# Minibinder variants against a CoA-binding domain-containing protein

The target was a CoA-binding domain-containing protein from Clostridiaceae.

Target sequence: MEISEFKSKKIWAVVGSIHNKEKFAYKIYKFLQEKGYIVYPVDPSGKSIDGKKSYTSLLELPEIPDAVDMVINPVKGVEYINQIKQLEIKYLWFQPGAESMELIERASSSGINVVYNKCVLVEFK

Starting binder sequence: NLQEMRRRMLEYARKHGSPESIRIINELVDLIEAIEKGELKHEELSSEAADDLAEIKNAMFIFMKEPEVFKLLIRMADAFVRKVRAARQ

Folding the sequences together gives this model.
């Protein structure tokens, strides 16, 4: 199943306002870590998260993630779709509100496995 | 789907919310429908409003399994619909 393939990936990046503990991006970051995934925080602000370095782009990561969880509005998300394509990342999960028809089409047409209209906090429990 | 989420939120609001919660839910869902139909584009929202909408949609999907998020959802939705209403002047 499509979701089961996502769950089997070990290295993730979460893209969003992870520095803000009140936001779902932070909650998802902590949740995936607690589930045993290797999770890189990608935050456009560049602010530290729980005293640890964050990254502002996927291109800065010390390794290429297997999957990306997009927790950022679709206008801001365009840049990260371009990076996902450049890095040849094949698993992309849009949190509800992070997708647009345009972004889904851009990713899907590049051979990326896309999930949308589902939340990792619900599906990965 | 969006109509099932509206039904569930309204049902919960009738038991645990207020008339204001019902109005907020209906305004919120109307705006989301407009975006899904292409009648309102994400680029027409301020950056702040687009961020708020993304958070709200996350909370809506969580609500379908964990109704205790309702209070947070309504607070975010209220702030959002007020911002959109103010921008329409």
């Amino acid at each position: 199943m499509e979701i089961s393939e996502f769950k089997s990936k070990k290295i993730w990046a979460v893209v969003g306002s992870i520095h803000n503990k009140e936001k779902f991006a932070y909650k998802i970051y902590k949740f995936l870590q607690e589930k045993g995934y290797i999770v890189y925080p990608v935050d456009p602000s560049g602010k530290s998260i729980d005293g640890k370095k964050s990254y502002t782009s996927l291109l800065e990561l010390p390794e290429i993630p297997d999957a990306v969880d997009m927790v950022i509005n679709p206008v801001k998300g365009v840049e990260y779709i371009n990076q996902i394509k450049q890095l040849e990342i094949k698993y992309l999960w849009f949190q509800p509100g992070a997708e647009s028809m345009e972004l889904i089409e851009r990713a899907s047409s590049s051979g990326i496995n896309v999930v949308y209209n589902k939340c990792v906090l619900v599906e990965f429990k | 789907n969006l109509q099932e989420m509206r039904r569930r939120m309204l049902e919960y609001a009738r038991k645990h919310g207020s008339p204001e919660s019902i109005r907020i839910i209906n305004e919120l869902v109307d705006l989301i429908e407009a975006i899904e139909k292409g009648e309102l584009k994400h680029e027409e929202l301020s950056s702040e409003a687009a961020d708020d909408l993304a958070e709200i949609k996350n909370a809506m999907f969580i609500f379908m399994k964990e109704p205790e998020v309702f209070k947070l959802l309504i607070r975010m939705a209220d702030a959002f619909v007020r911002k959109v209403r103010a921008a329409r002047q």

The structures and binding effects described here, however plausible, were computed rather than measured.

1. The first design changed H to W at binder position 42 and M to K at position 76, and outperformed the start in silico, becoming the running best. In its loop, the larger W42 ring kept target P74 and also reached N73. Position 76, on helix 4, made no steady contact before or after, but neither substitution could be credited alone.

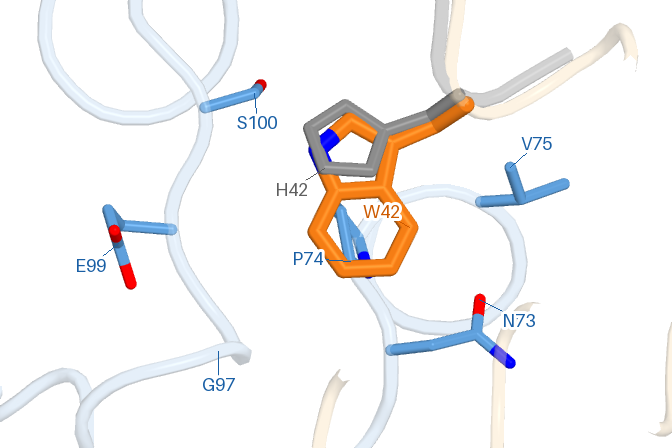
H to W at position 42, with the old side chain gray, the new one orange and target residues, including N73 and P74, blue. Throughout, dashed lines are the polar contacts of just the one model drawn; the discussion ignores those that don't recur across predictions.

2. Substituting D to E at position 51, on helix 3, was predicted to be harmless, and the running best stood. D51 had hydrogen-bonded to target N73 and formed a salt bridge with target K76. The longer glutamate kept that bridge and exchanged the hydrogen bond for a bridge to target K23, apparently an even trade.

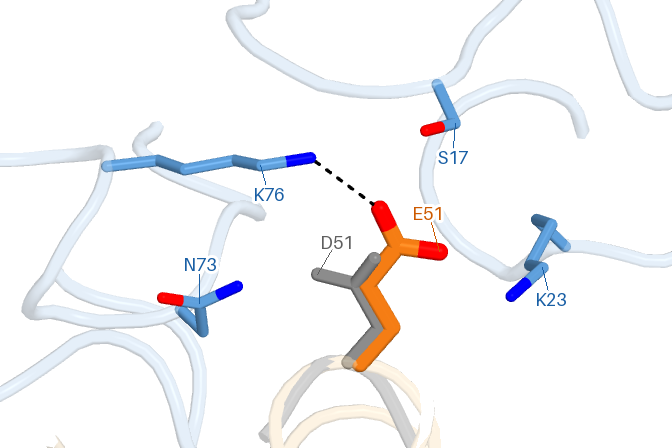
D to E at position 51, with target K23, N73 and K76.

3. With E to Y at position 43, D to E at 51 and F to I at 61, predicted affinity fell. Y43 lost target V75, E51 bridged only to target K23, and I61 kept target P96 but lost N117. Since E51 alone had been tolerated, the other two substitutions were the likelier causes.

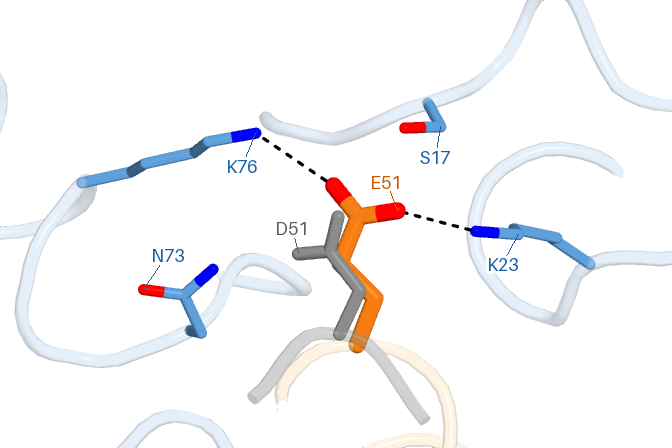
D to E at position 51, near target S17, K23, N73 and K76.

4. On its own, D to M at position 51 was predicted to be very harmful. Methionine gave up the bonds to target N73 and K76 and only grazed S17 and K23. Binder W42, E43 and A50 lost packing too. Given that glutamate had been tolerated, this lysine-flanked site seemed to need a carboxylate.

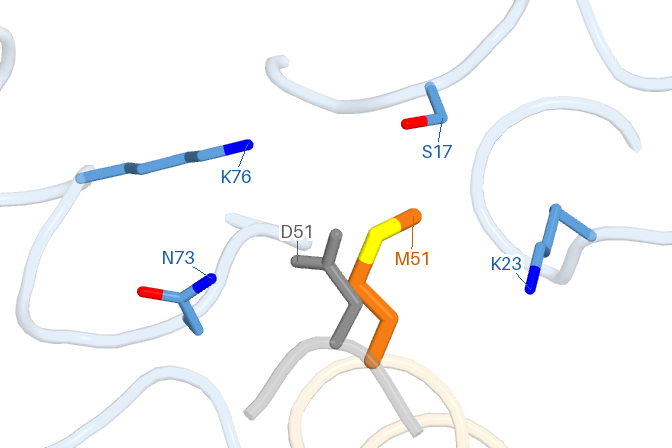
D to M at position 51, with target S17, K23, N73 and K76.

5. Changing A to R at position 54, on helix 3, left predicted affinity about level. Alanine had touched target N73 and G97, whereas arginine lay against V71, I72, G97 and A98 and hydrogen-bonded to the V71 backbone. Its positive charge sat close to target K23, which may have cancelled the benefit of filling the space.

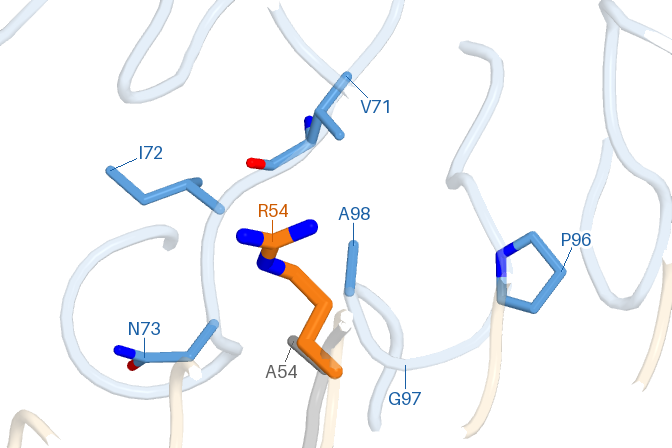
A to R at position 54, with target V71, I72, G97 and A98.

6. A design combining D to L at position 51, E to Q at 55 and I to F at 62 was predicted to bind far worse. It could not be placed reliably on the target, so no new contacts could be read. Removing two acids beside target K23 and K76 was a plausible cause, consistent with design 4.

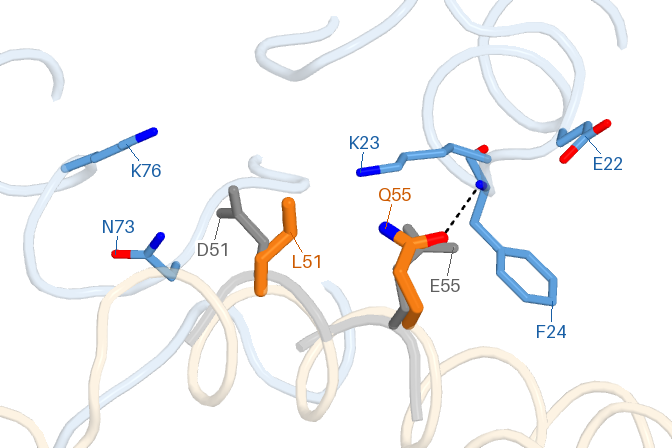
E to Q at position 55 and D to L at 51, with target K23, F24, N73 and K76.

7. Together, A to M at position 54, E to D at 55 and N to Y at 58 underperformed in silico. M54 and Y58 both touched more of the target, with the tyrosine reaching I28, C119 and L121. However, the backbone hydrogen bond from position 58 to target P96 disappeared, and binder D55 and I62 no longer rested against target F24. The bulky ring may have displaced its neighbours.

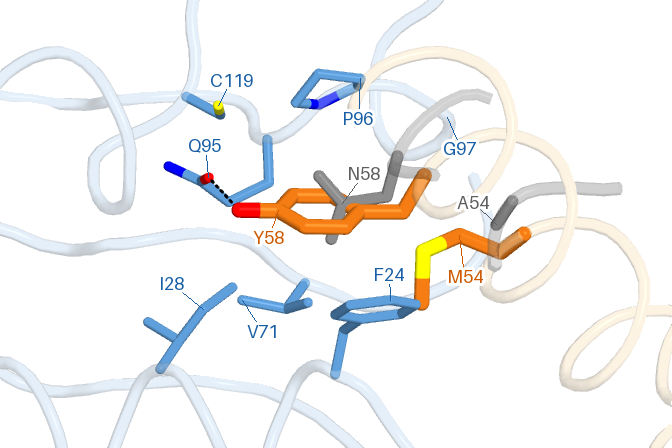
N to Y at position 58 and A to M at 54, with target F24, V71, Q95 and P96.

8. Predicted affinity rose with A to L at position 54 alone, and this design became the running best. Leucine left target N73, kept G97 and added V71, I72 and A98. It covered the same patch as arginine had, which suggested that filling it paid off when no positive charge came along.

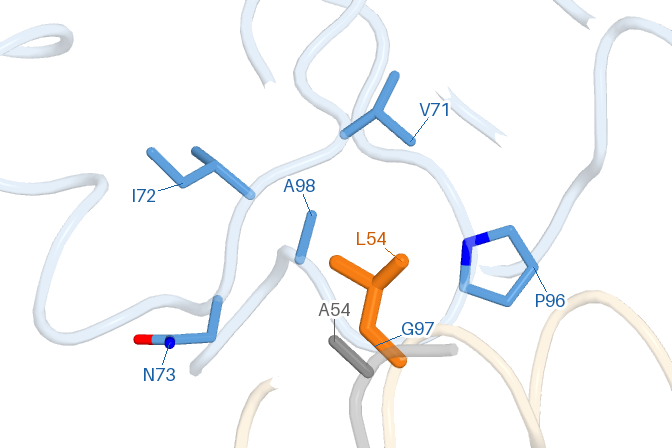
A to L at position 54, with target V71, I72, G97 and A98.

9. The combination of W to Y at position 42, A to L at 50 and F to H at 61 was predicted to bind about as well as the running best. Y42 and H61 hydrogen-bonded to the target backbone at E99 and N117, respectively, and L50 added target V75. Packing lost by binder E43, K57 and I62 may have offset these gains.

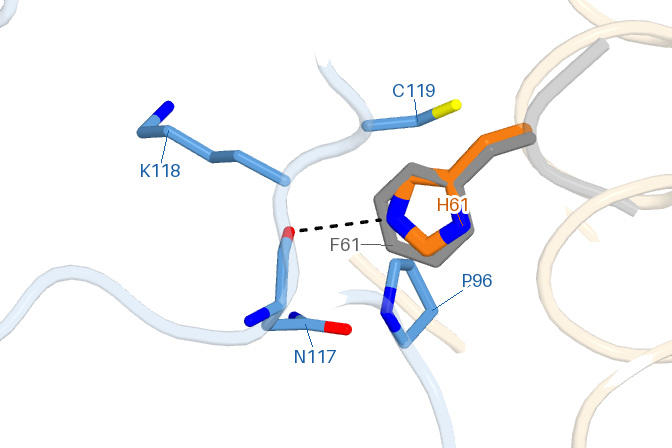
F to H at position 61, with target P96, N117, K118 and C119.

10. Substituting W to Y at position 42, E to S at 66 and K to E at 71 made little difference in silico. Y42 held target P74 but not G97, and binder position 71 still had no steady partner. S66 lost the loop's salt bridge to target K125, which therefore looked dispensable.

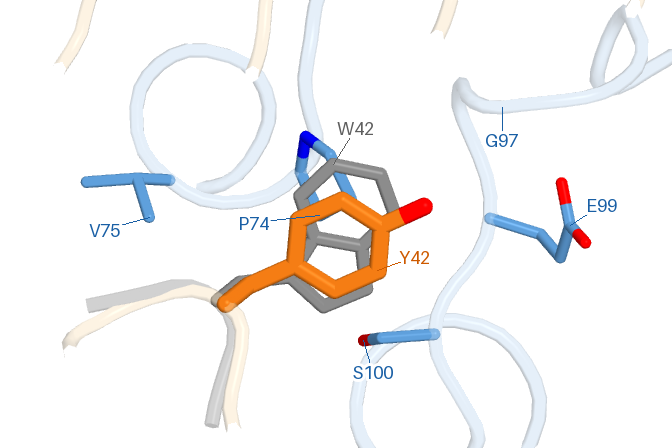
W to Y at position 42, with target P74 and G97.

11. With W to H at position 42, L to I at 54 and I to A at 56, predicted affinity was higher, giving a new running best. The restored H42 lay against target P74 and S100, while I54 kept leucine's partners and added target N73. Position 56 had no steady contact in either form. Elsewhere, binder S47 gained a hydrogen bond to target N73, and binder K76 gained one to the backbone of target E22. No single substitution could be assigned the gain.

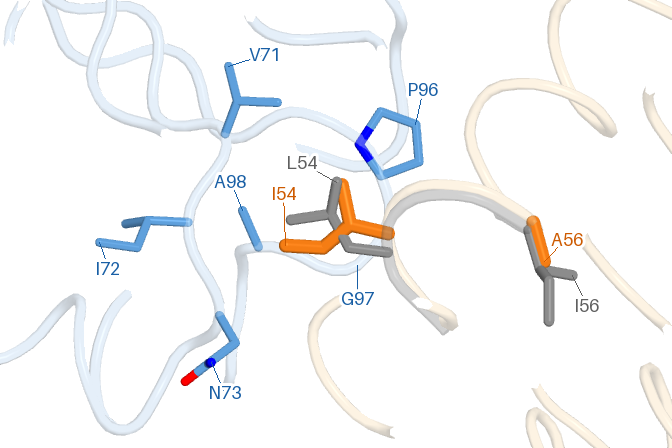
L to I at position 54 and I to A at 56, with target V71, I72, N73, G97 and A98.

12. Changing H to F at position 42 and E to D at 66 was predicted to be harmless. Phenylalanine met target P74 and S100 just as histidine had, so a flat ring seemed sufficient. The shorter D66 lost the bridge to target K125, again at no evident cost.

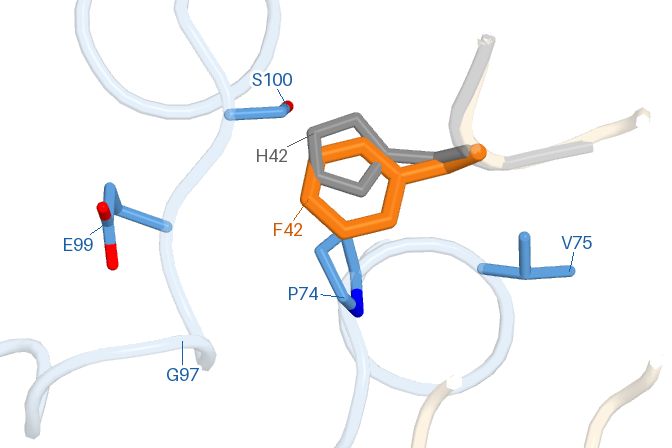
H to F at position 42, with target P74 and S100.

13. Predicted affinity held steady with S to H at position 47, on helix 3. Serine had hydrogen-bonded to target N73 and K76. Histidine kept the first bond and leaned on target V75 and K76, apparently replacing the second with packing of similar worth.

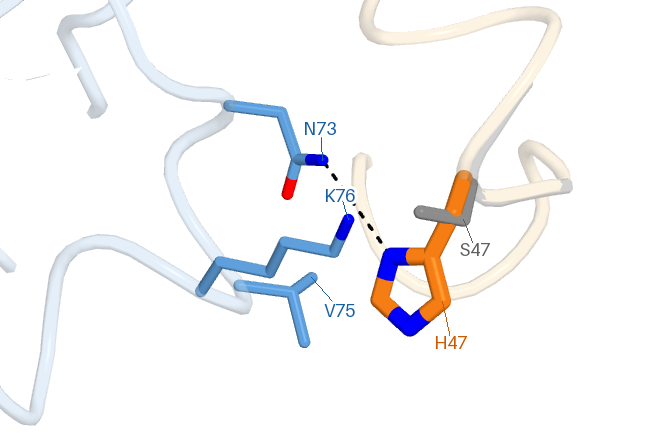
S to H at position 47, with target N73, V75 and K76.

14. A design with K to R at position 57, K to D at 71 and L to E at 72 roughly matched the running best in silico. R57 preserved the salt bridge to target E99 and added a hydrogen bond to N117. E72 paired with target K27, while D71 had no steady partner. The contacts did not explain why these additions brought no gain.

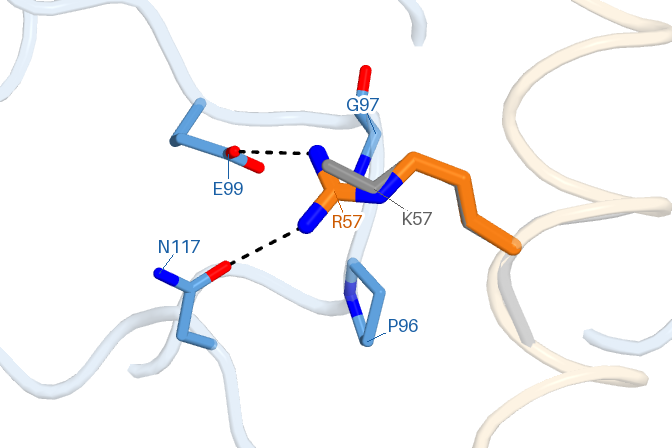
K to R at position 57, with target P96, G97, E99 and N117.

15. Pairing E to R at position 55 with K to I at 76 was predicted to be harmful. E55 had rested against target K23 and hydrogen-bonded to the F24 backbone, whereas arginine only brushed F24. Binder I76 lost the bond to the backbone of target E22. Repulsion between R55 and target K23 was a reasonable explanation, though the two substitutions were not separated.

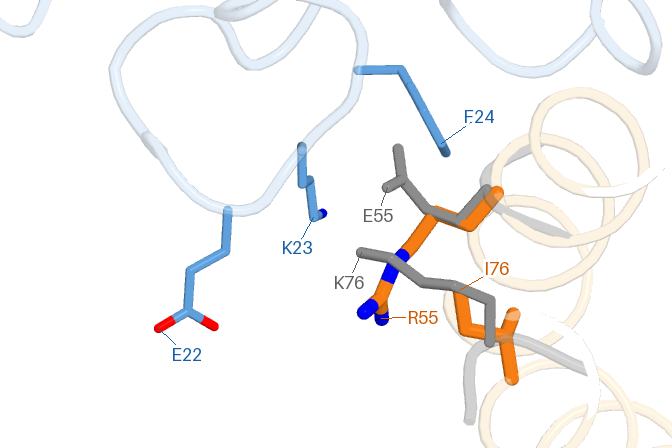
E to R at position 55 and K to I at 76, with target E22, K23 and F24.

16. The single substitution S to V at position 47 left predicted affinity essentially unchanged. Valine lacked the hydroxyl that had bonded to target N73 and K76, and made only glancing contact with them. Those hydrogen bonds probably contributed little.

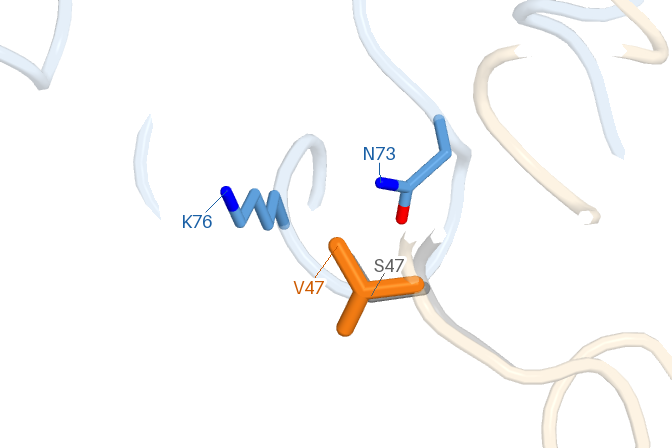
S to V at position 47, with target N73 and K76.

17. Combining S to V at position 47 with D to E at 51 was also predicted to be harmless. Both positions lost their polar bonds to target N73 and K76, although V47 lay against that lysine and E51 bridged to target K23. An acid at position 51 thus seemed able to use either lysine.

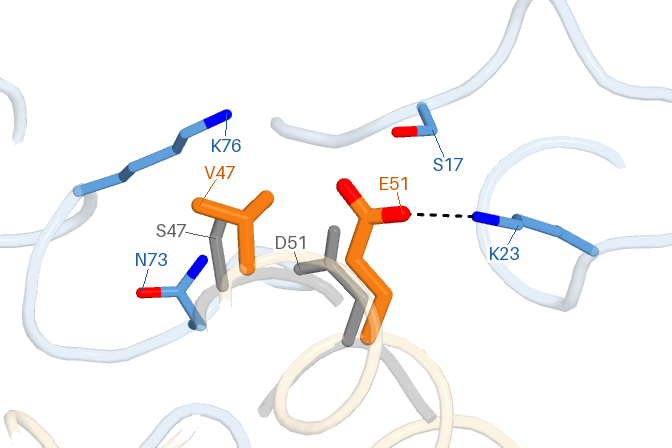
D to E at position 51 and S to V at 47, with target K23, N73 and K76.

18. With H to Y at position 42 and I to L at 54, the design was predicted to bind about equally well, and the running best stood. Y42 kept target P74 but lost S100, and L54 kept all of isoleucine's partners except target N73. The two isomers looked nearly interchangeable, which cautioned against crediting isoleucine alone for design 11.

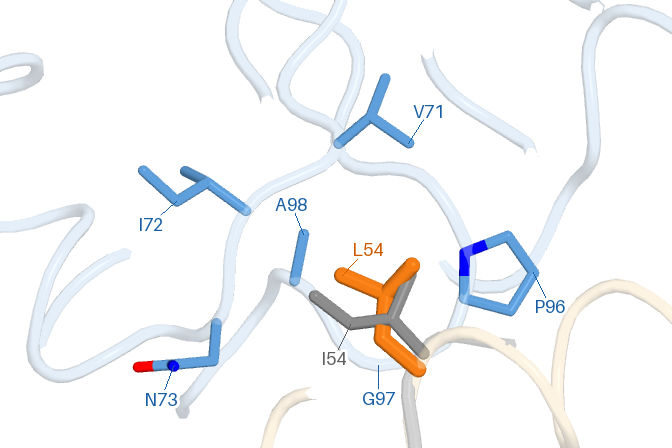
I to L at position 54, with target V71, I72, N73, G97 and A98.

The best overall was design 11, which had a confidently modelled interface and was predicted to bind far better than the start. Its net substitutions were A to I at position 54, I to A at 56 and M to K at 76.

Final binder sequence: NLQEMRRRMLEYARKHGSPESIRIINELVDLIEAIEKGELKHEELSSEAADDLIEAKNAMFIFMKEPEVFKLLIRKADAFVRKVRAARQ

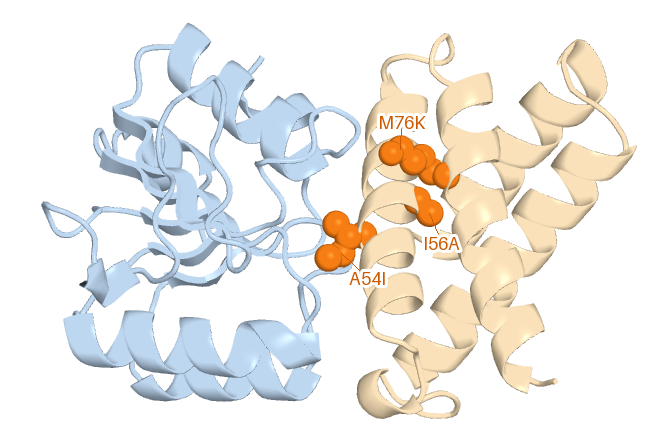
The whole final complex, with the target pale blue, the binder pale orange and the side chains that differ from the start as orange spheres.

Against this target, the predictions favored an interface carried by binder helix 3. The clearest preferences were a branched hydrophobic residue, leucine or isoleucine, at position 54 against target V71, I72, G97 and A98, and an acid at position 51 within reach of target K76 or K23. The better designs also kept binder E55 beside target K23 and F24, N58 bonded to target Q95 and P96, a ring at 61 on target P96, and I62 on target F24, although these positions were varied only in combinations. Position 57 was always basic, facing target E99.

Position 42 accepted every aromatic ring tried against target P74, and the polar bonds from positions 47 and 66 appeared optional. The predictions argued most strongly against a hydrophobic residue at 51. With less certainty about the cause, they also disfavored designs carrying a positive charge at 55, tyrosine at 58, or isoleucine at 61 together with tyrosine at 43.